# An antibody Fv against Vibrio peptide chain release factor A

The target was peptide chain release factor A from Vibrio, or possibly a single domain of it. The site lay mostly on β-strands and their adjoining loops, where hydrophobic side chains sat among polar and acidic ones.

Target sequence: MSAVEQRRQFYRLKYPRRAMPSVRFSQERFRVSELSEGGMRIVMNGFTNLQVGTEMKGLLSLHNGCEIAVEGTVLRFAGEEVVIQFDKGPSFKHMVDEQRNIRNNYPIYFERVRSGIYDSN

Starting Fv: VH: EVQLVQSGAEVKKPGSSVKVSCKASGGSFRRVITSWVRQAPGQGLEWMGGILPKLGKINYAQKFQGRVTITADESTSTAYMELSSLRSEDTAVYYCARFRHTLFTTTISWGQGTLVTVSS VL: NFMLTQPHSVSESPGKTVTISCTRSSGSITSNNVYWYQQRPGSAPTTVIYRNSNRPSGVPDRFSGSIDSSSNSASLTISGLKTEDEADYYCQSFESSPIYLVFGGGTKLTVL

Co-folded model of the target and the binder:
């Protein structure tokens, strides 16, 4: 019996601290803790005072050496991180390449993240 | 440069409702926060609520929760504030204000204000 | 969740300098940007300071804004006071989430 698949949400790649890509907005650089086609989480540096609704345009540096233009809006804050909703973000191909990089270079971390639902976190 | 034009002054009876409009002439409407702020005679500025259409966010001050409704019409670049169950203490000038935030700057525009008088 | 407290009134002579304080009741003044508005009688407010210390185009540089984390306050300083500066002044900040504005109670500036 085949189940009906629903593909309504983008895959979210959570990065290990040592492999967080960088996004540059003007002269400010932020570490990216989570990335998807629809958004990202960035780690606030202590001098940034962002607000909900802040428009941001920048360059995201991916592990395969690509720099891609990103555009988004501050959606909300989550602790010391800022959640950005993209208007323009990485493609599906960019996400596949990033996931492959993390799987290949951080296999123990990658397996822990994939089993996170199993670990009840 | 964004110009905000509000609807004209209104005289209302207690218990009725008022709906004030705020039309933007130029600039992005969807990506800005539109806030409603009122000022009773001789009093300070009081925030009532705000809307950010791009993110589907609407927030109201607790004092007005249940009586105020803020909406936006993106096709006409117009925000609305409706206040129900009017009382004499709702007599005030009602302002809209728009905030566009980028990493570099914040642009703020104020409407001219709309006097709402509640009297019997 | 926080309040912004301003003095009710201040006065000073033309040519002098005045400072209007804006003290935050809870949490740090540095957590959210502070904005300052001037309102002349019968008029809508106008912005004189955004994001703590920046002036919009057309606002004279004798208007300045600052933050003092030790007193948990923001300040609007107006130097070289002119009679046209006589107005009400409001500070304002945001809560980060949700999108809430918090206004100070306002300060009436009299230029004598």
């Amino acid at each position: 019996m085949s189940a009906v698949e629903q593909r309504r949400q983008f895959y979210r790649l959570k990065y290990p601290r040592r492999a967080m890509p960088s996004v540059r907005f003007s002269q400010e650089r932020f570490r990216v803790s989570e990335l998807s086609e629809g958004g990202m989480r960035i780690v606030m540096n202590g001098f940034t005072n962002l607000q909900v609704g802040t428009e941001m345009k920048g360059l995201l540096s991916l592990h395969n050496g690509c720099e891609i233009a990103v555009e988004g809006t501050v959606l909300r804050f989550a602790g010391e991180e800022v959640v950005i909703q993209f208007d323009k973000g990485p493609s599906f191909k960019h996400m596949v390449d990033e996931q492959r990089n993390i799987r290949n270079n951080y296999p123990i971390y990658f397996e822990r993240v994939r089993s996170g639902i199993y670990d009840s976190n | 440069e964004v110009q905000l034009v509000q609807s004209g002054a209104e005289v209302k009876k207690p218990g009725s409702s008022v709906k004030v409009s705020c039309k933007a002439s130029g600039g992005s409407f969807r990506r800005v926060i539109t806030s409603w702020v009122r000022q009773a005679p001789g009093q300070g500025l009081e925030w009532m609520g705000g809307i950010l259409p791009k993110l589907g966010k609407i927030n109201y001050a607790q004092k007005f929760q249940g009586r105020v409704t803020i909406t936006a019409d993106e096709s006409t670049s117009t925000a609305y504030m409706e206040l129900s169950s009017l009382r004499s203490e709702d007599t005030a000038v009602y302002y809209c204000a728009r905030f566009r935030h980028t990493l570099f700057t914040t642009t703020i525009s104020w409407g001219q204000g709309t006097l709402v008088t509640v009297s019997s | 969740n926080f309040m912004l407290t301003q003095p009710h009134s201040v006065s000073e002579s033309p040519g002098k300098t005045v400072t209007i304080s804006c003290t935050r009741s809870s949490g740090s003044i540095t957590s959210n940007n502070v904005y300052w508005y001037q309102q002349r009688p019968g008029s809508a407010p106008t912005t004189v300071i955004y994001r703590n210390s920046n002036r919009p185009s057309g606002v004279p540089d004798r208007f300045s804004g600052s933050i003092d984390s030790s007193s948990n306050s923001a300040s609007l300083t107006i130097s070289g006071l002119k009679t046209e500066d006589e107005a009400d002044y409001y500070c304002q900040s945001f809560e980060s989430s949700p999108i809430y504005l918090v206004f100070g109670g306002g300060t009436k500036l009299t230029v004598l």

Every structure and binding outcome here was predicted by computation, and none was measured. Residues are numbered sequentially along each chain.

In the starting model, heavy His101 and Leu103 of CDR-H3 made backbone hydrogen bonds with target Glu55, whose side chain formed a salt bridge with heavy Arg100. In CDR-H2, heavy Lys54 paired with target Asp87, and heavy Leu55 lay against the nearby strands. Light Tyr35 and Phe94 met target Gln51, while light Ile99 rested on target Val52.

## Round 1: light N32D

Light N32D, in CDR-L1, lowered predicted affinity, so the starting Fv remained the working design. The asparagine had no persistent target contact, and the mutant could not be placed reliably. Added negative charge may have been unwelcome, but the contacts did not explain the loss.

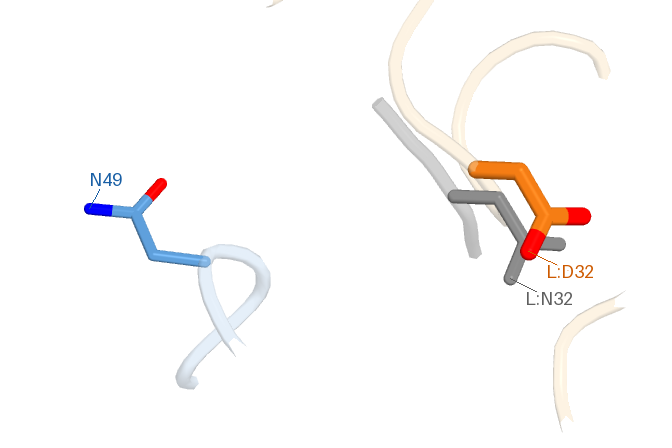
Light N32D near target Asn49, with the old side chain in gray, the new one in orange and the target in blue. Throughout, dashed lines are the polar contacts of just the one model drawn; some don't hold up in repeat predictions, and the text doesn't count them.

## Round 2: heavy H101S + heavy T102N + light I99Y

The variant with heavy H101S + T102N and light I99Y was predicted to bind far more weakly and was dropped. Heavy His101 had lain against target Gln51 and Thr54, heavy Thr102 had grazed Thr54 and Glu55, and light Ile99 had covered Val52. The mutant gave no dependable binding geometry. Serine may have removed useful packing, or tyrosine may have crowded target Val52, but the effects could not be separated.

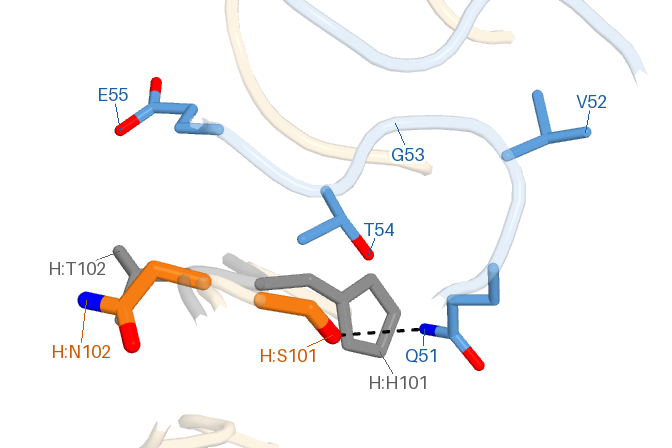
Heavy H101S + T102N beside the target stretch from Gln51 to Glu55.

## Round 3: heavy F104N + light S97W

Heavy F104N + light S97W left predicted affinity about the same and was not kept. In CDR-H3, asparagine replaced the ring's contact with target Ser26 by a hydrogen bond. In CDR-L3, tryptophan lay against target Val52 and Arg76, where serine had only brushed Val52. Heavy Arg31 also gained a salt bridge to target Asp87. The extra contacts brought no net benefit.

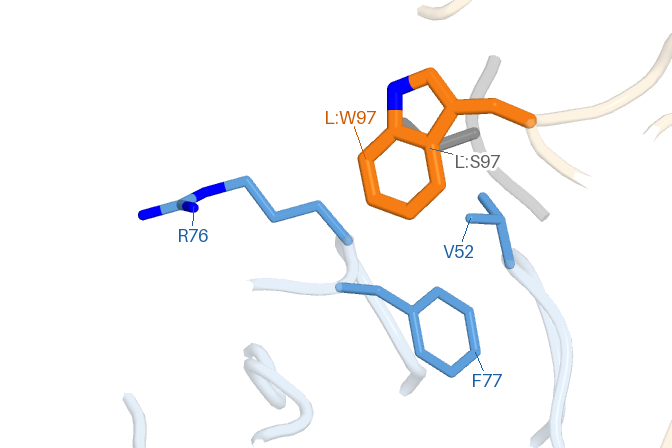
Light S97W with target Val52, Arg76 and Phe77.

## Round 4: light P98T

With light P98T, predicted affinity was far higher, and this became the working design. The CDR-L3 proline had made no lasting contact, and threonine only skimmed target Val52. Heavy Arg31 gained a salt bridge to target Asp87, but that had also appeared in round 3 without a net gain. The contacts therefore explained little. Removing proline's backbone constraint may have let the loop settle more favorably.

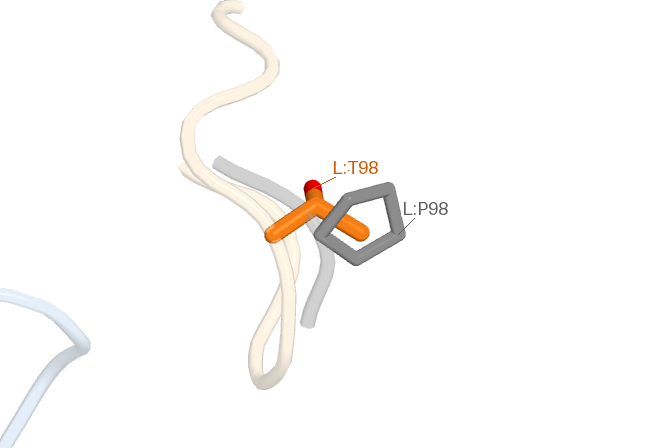
Light P98T, with no target residue near enough to be drawn.

## Round 5: heavy L55G

Heavy L55G underperformed by a wide margin in silico and was discarded. The CDR-H2 leucine had spanned target Thr73, Leu75 and Gln85, whereas glycine scarcely reached Leu75 and Gln85. Heavy Leu103 also lost contact with target Met56. The likeliest cost was the loss of buried hydrophobic surface, perhaps compounded by a more flexible loop.

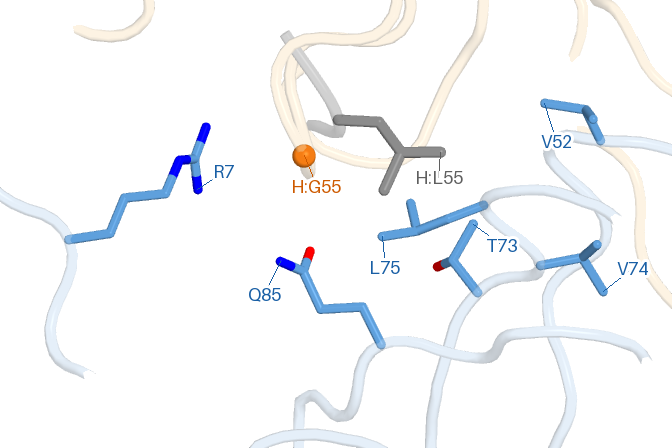
Heavy L55G with target residues including Thr73, Leu75 and Gln85.

## Round 6: heavy L55F

Heavy L55F made little difference to predicted binding, so leucine stayed. The ring preserved the contacts with target Thr73, Leu75 and Gln85 and added Val74, while light Ser96 gained a backbone hydrogen bond to target Val52. Set beside the glycine result, this suggested that the patch needed hydrophobic cover and that leucine already supplied enough.

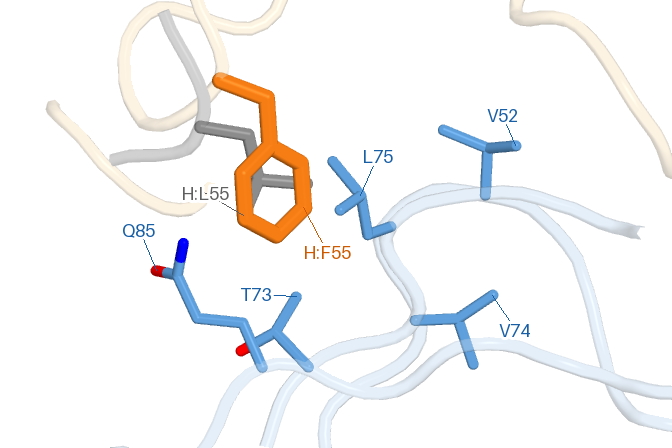
Heavy L55F with target Thr73, Val74, Leu75 and Gln85.

## Round 7: heavy H101F

The heavy H101F variant roughly matched the working design in silico and was not adopted. Phenylalanine kept the packing against target Gln51 and Thr54 and the backbone bond to Glu55. It gave up the hydrogen bond that histidine now made to target Gln51, which implied that packing and backbone pairing mattered more here than a polar ring.

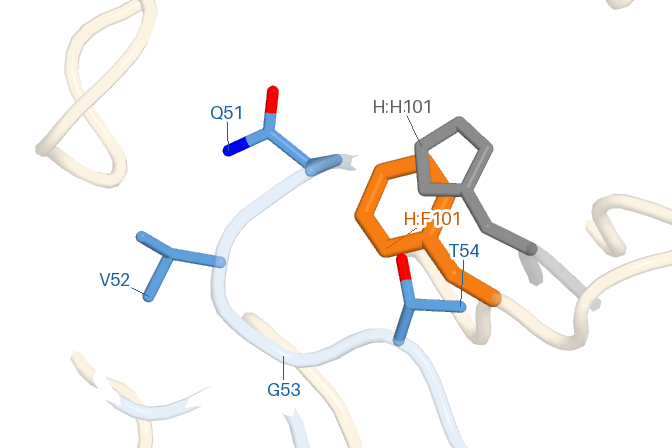
Heavy H101F beside target Gln51, Val52, Gly53 and Thr54.

## Round 8: heavy F104M

Predicted affinity hardly moved with heavy F104M, and phenylalanine was retained. Methionine made only glancing contact with target Ser26, where the ring had rested, and neighboring heavy Leu103 picked up target Leu50. As in round 3, an aromatic side chain seemed dispensable at this position.

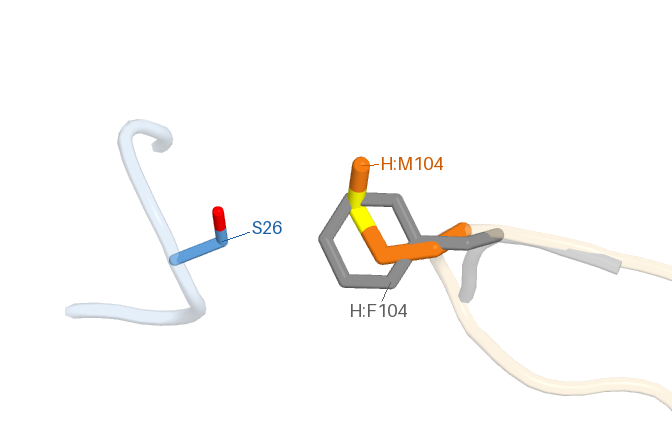
Heavy F104M next to target Ser26.

## Round 9: heavy R100E + heavy L103V

Heavy R100E + L103V was predicted to bind more weakly and was set aside. Glutamate lost the arginine's salt bridge and packing with target Glu55 and found no stable partner. Valine kept the backbone bond to target Glu55 and the contact with Met56, but met Phe47 instead of Phe25.

CDR-H2 also lost some packing, although heavy Lys54 formed a new salt bridge to target Glu55. Reversing a charge beside that glutamate was the most plausible cause of the decline, but neither mutation was tested alone.

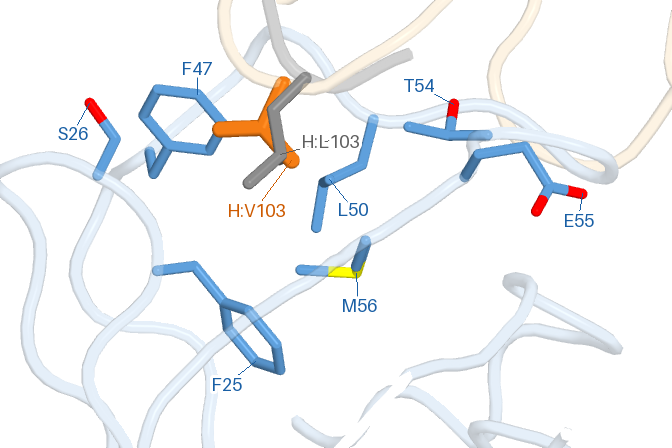
Heavy L103V among target Phe25, Phe47, Leu50, Glu55 and Met56.

## Round 10: heavy V32A + light S97N

Heavy V32A + light S97N outperformed the working design in silico, and both mutations were carried forward. Light Ser97 was by now hydrogen bonded to the backbone of target Phe77. Asparagine kept that bond and also packed against the residue. Neither valine nor alanine at heavy position 32, in CDR-H1, engaged the target consistently. The added packing may have helped, though an indirect effect through CDR-H1 was also possible.

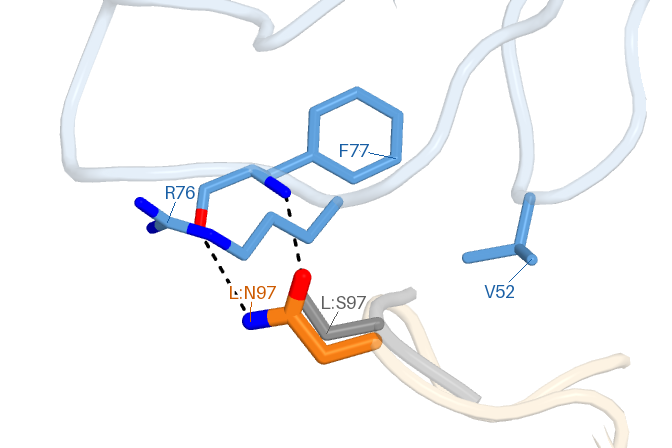
Light S97N with target Val52, Arg76 and Phe77.

## Round 11: heavy R31D + heavy L55E + heavy F104G

Combining heavy R31D + L55E + F104G gave much lower predicted affinity, and the working design stood. Heavy Arg31 had formed salt bridges with target Glu55 and Asp87, and aspartate instead put a negative charge near both. Glutamate at heavy position 55 held on to target Leu75 but lost Thr73 and Gln85, while glycine let go of Ser26. Charge repulsion and poorer hydrophobic cover probably both contributed, in unknown shares.

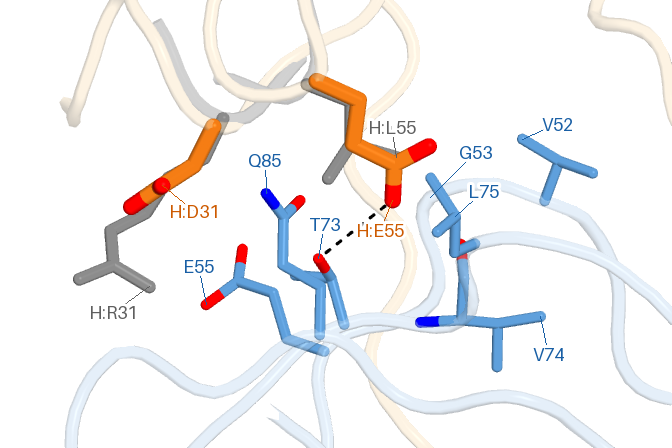
Heavy L55E + R31D with target residues including Glu55, Thr73, Leu75 and Gln85.

## Round 12: heavy L55G + light N33S + light T98I

Heavy L55G with light N33S + T98I fell far behind in silico and was rejected. Light Asn33 had lightly touched target Thr48, Asn49 and Gln51, and light Thr98 had skimmed Val52. The mutant complex was too uncertain for its contacts to be read. Stripping heavy Leu55 from its patch had been very costly in round 5 and might have sufficed here, leaving the light-chain mutations unresolved.

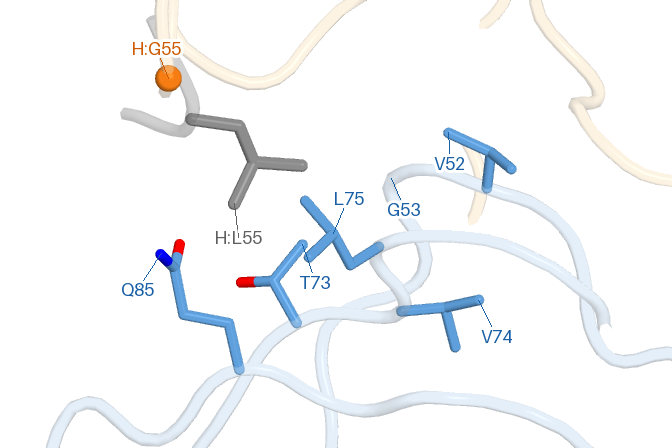
Heavy L55G with target residues including Val52, Thr73, Leu75 and Gln85.

## Round 13: heavy F104L + light N97D

With heavy F104L + light N97D, predicted binding was essentially unchanged, and neither was kept. Leucine only grazed target Ser26. Aspartate stayed against target Phe77 but lost the hydrogen bond to its backbone, consistent with lacking asparagine's amide donor. Light Ser96 gained contacts with target Val52 and Phe77, so the lost bond may have been either minor or compensated.

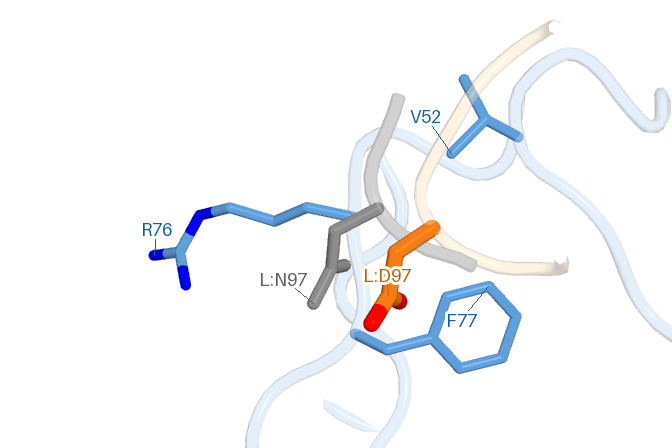
Light N97D with target Val52, Arg76 and Phe77.

## Round 14: heavy H101V + heavy L103I + heavy F104R

Heavy H101V + L103I + F104R came out about level in silico, leaving the working design in place. Valine retained histidine's packing with target Gln51 and Thr54, isoleucine met Phe25, Leu50 and Met56 but not Phe47, and arginine added a hydrogen bond to the Ser26 contact. The backbone bonds to target Glu55 survived. CDR-H3 apparently tolerated varied side chains when this pairing and the packing around it were preserved.

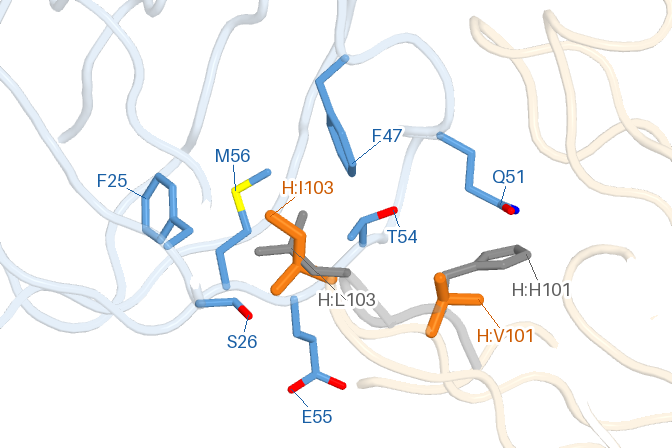
Heavy L103I + H101V with target residues including Phe25, Gln51, Thr54, Glu55 and Met56.

## Round 15: heavy K57R + heavy T102Y + light Y100G

The variant with heavy K57R + T102Y and light Y100G was predicted to bind more tightly and became the working design. In CDR-H2, arginine exchanged lysine's packing against target Val52 and Leu75 for a hydrogen bond to the Leu75 backbone. Heavy Tyr102 lay against target Glu55, which threonine had only brushed. Light position 100 had no sustained contact before or after, and heavy Leu55 lost target Gln85. Either new contact could have helped, as could a change in the shape of CDR-L3.

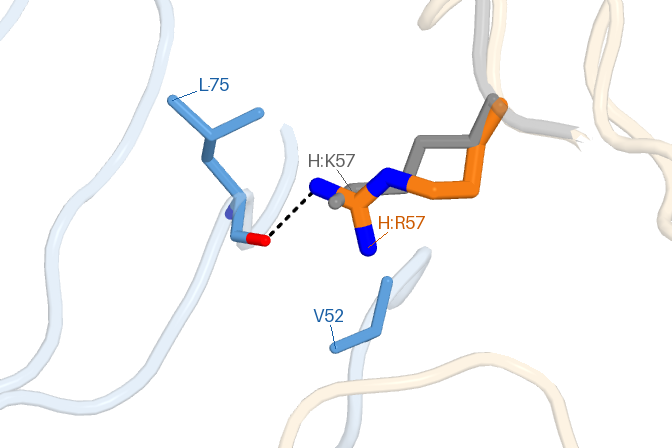
Heavy K57R with target Val52 and Leu75.

## The final design and what the target favors

The round 15 variant was the best overall, with a confidently modelled interface and far higher predicted affinity than the start. It carried heavy V32A + K57R + T102Y and light S97N + P98T + Y100G.

Final Fv: VH: EVQLVQSGAEVKKPGSSVKVSCKASGGSFRRAITSWVRQAPGQGLEWMGGILPKLGRINYAQKFQGRVTITADESTSTAYMELSSLRSEDTAVYYCARFRHYLFTTTISWGQGTLVTVSS VL: NFMLTQPHSVSESPGKTVTISCTRSSGSITSNNVYWYQQRPGSAPTTVIYRNSNRPSGVPDRFSGSIDSSSNSASLTISGLKTEDEADYYCQSFESNTIGLVFGGGTKLTVL

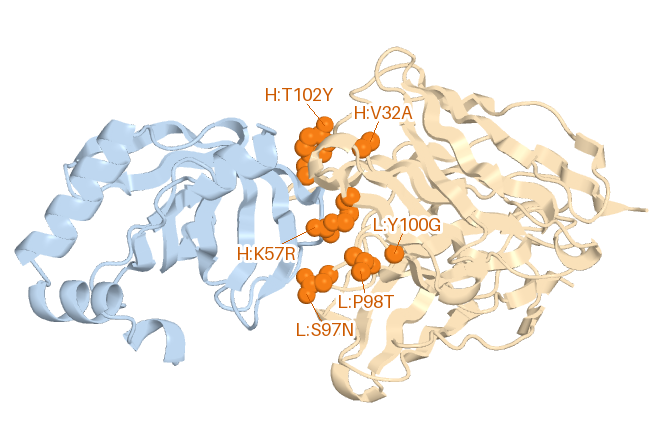
The final complex, with the target in pale blue, the binder in pale orange and side chains that differ from the start as orange spheres.

The predictions favored a CDR-H3 that paired its backbone with target Glu55, supported by a side chain large enough to pack at heavy position 101 and an aliphatic one at 103. They favored positive charge facing target Glu55 and Asp87, supplied by heavy Arg31, Lys54 and Arg100, and leucine or phenylalanine at heavy position 55 over target Thr73 and Leu75. Heavy position 104 was permissive.

On the light chain, Tyr35, Phe94 and Ile99 held target Gln51 and Val52, and threonine in place of Pro98 was the only gain traced to a single mutation. Light Asn97, heavy Arg57 and heavy Tyr102 were favored only as parts of combinations.

The clearest thing to avoid was glycine at heavy position 55, and aspartate at light position 32 was also disfavored. With less certainty, because they came in combinations, the predictions argued against acidic residues at heavy positions 31, 55 and 100, and against shrinking heavy His101 to serine.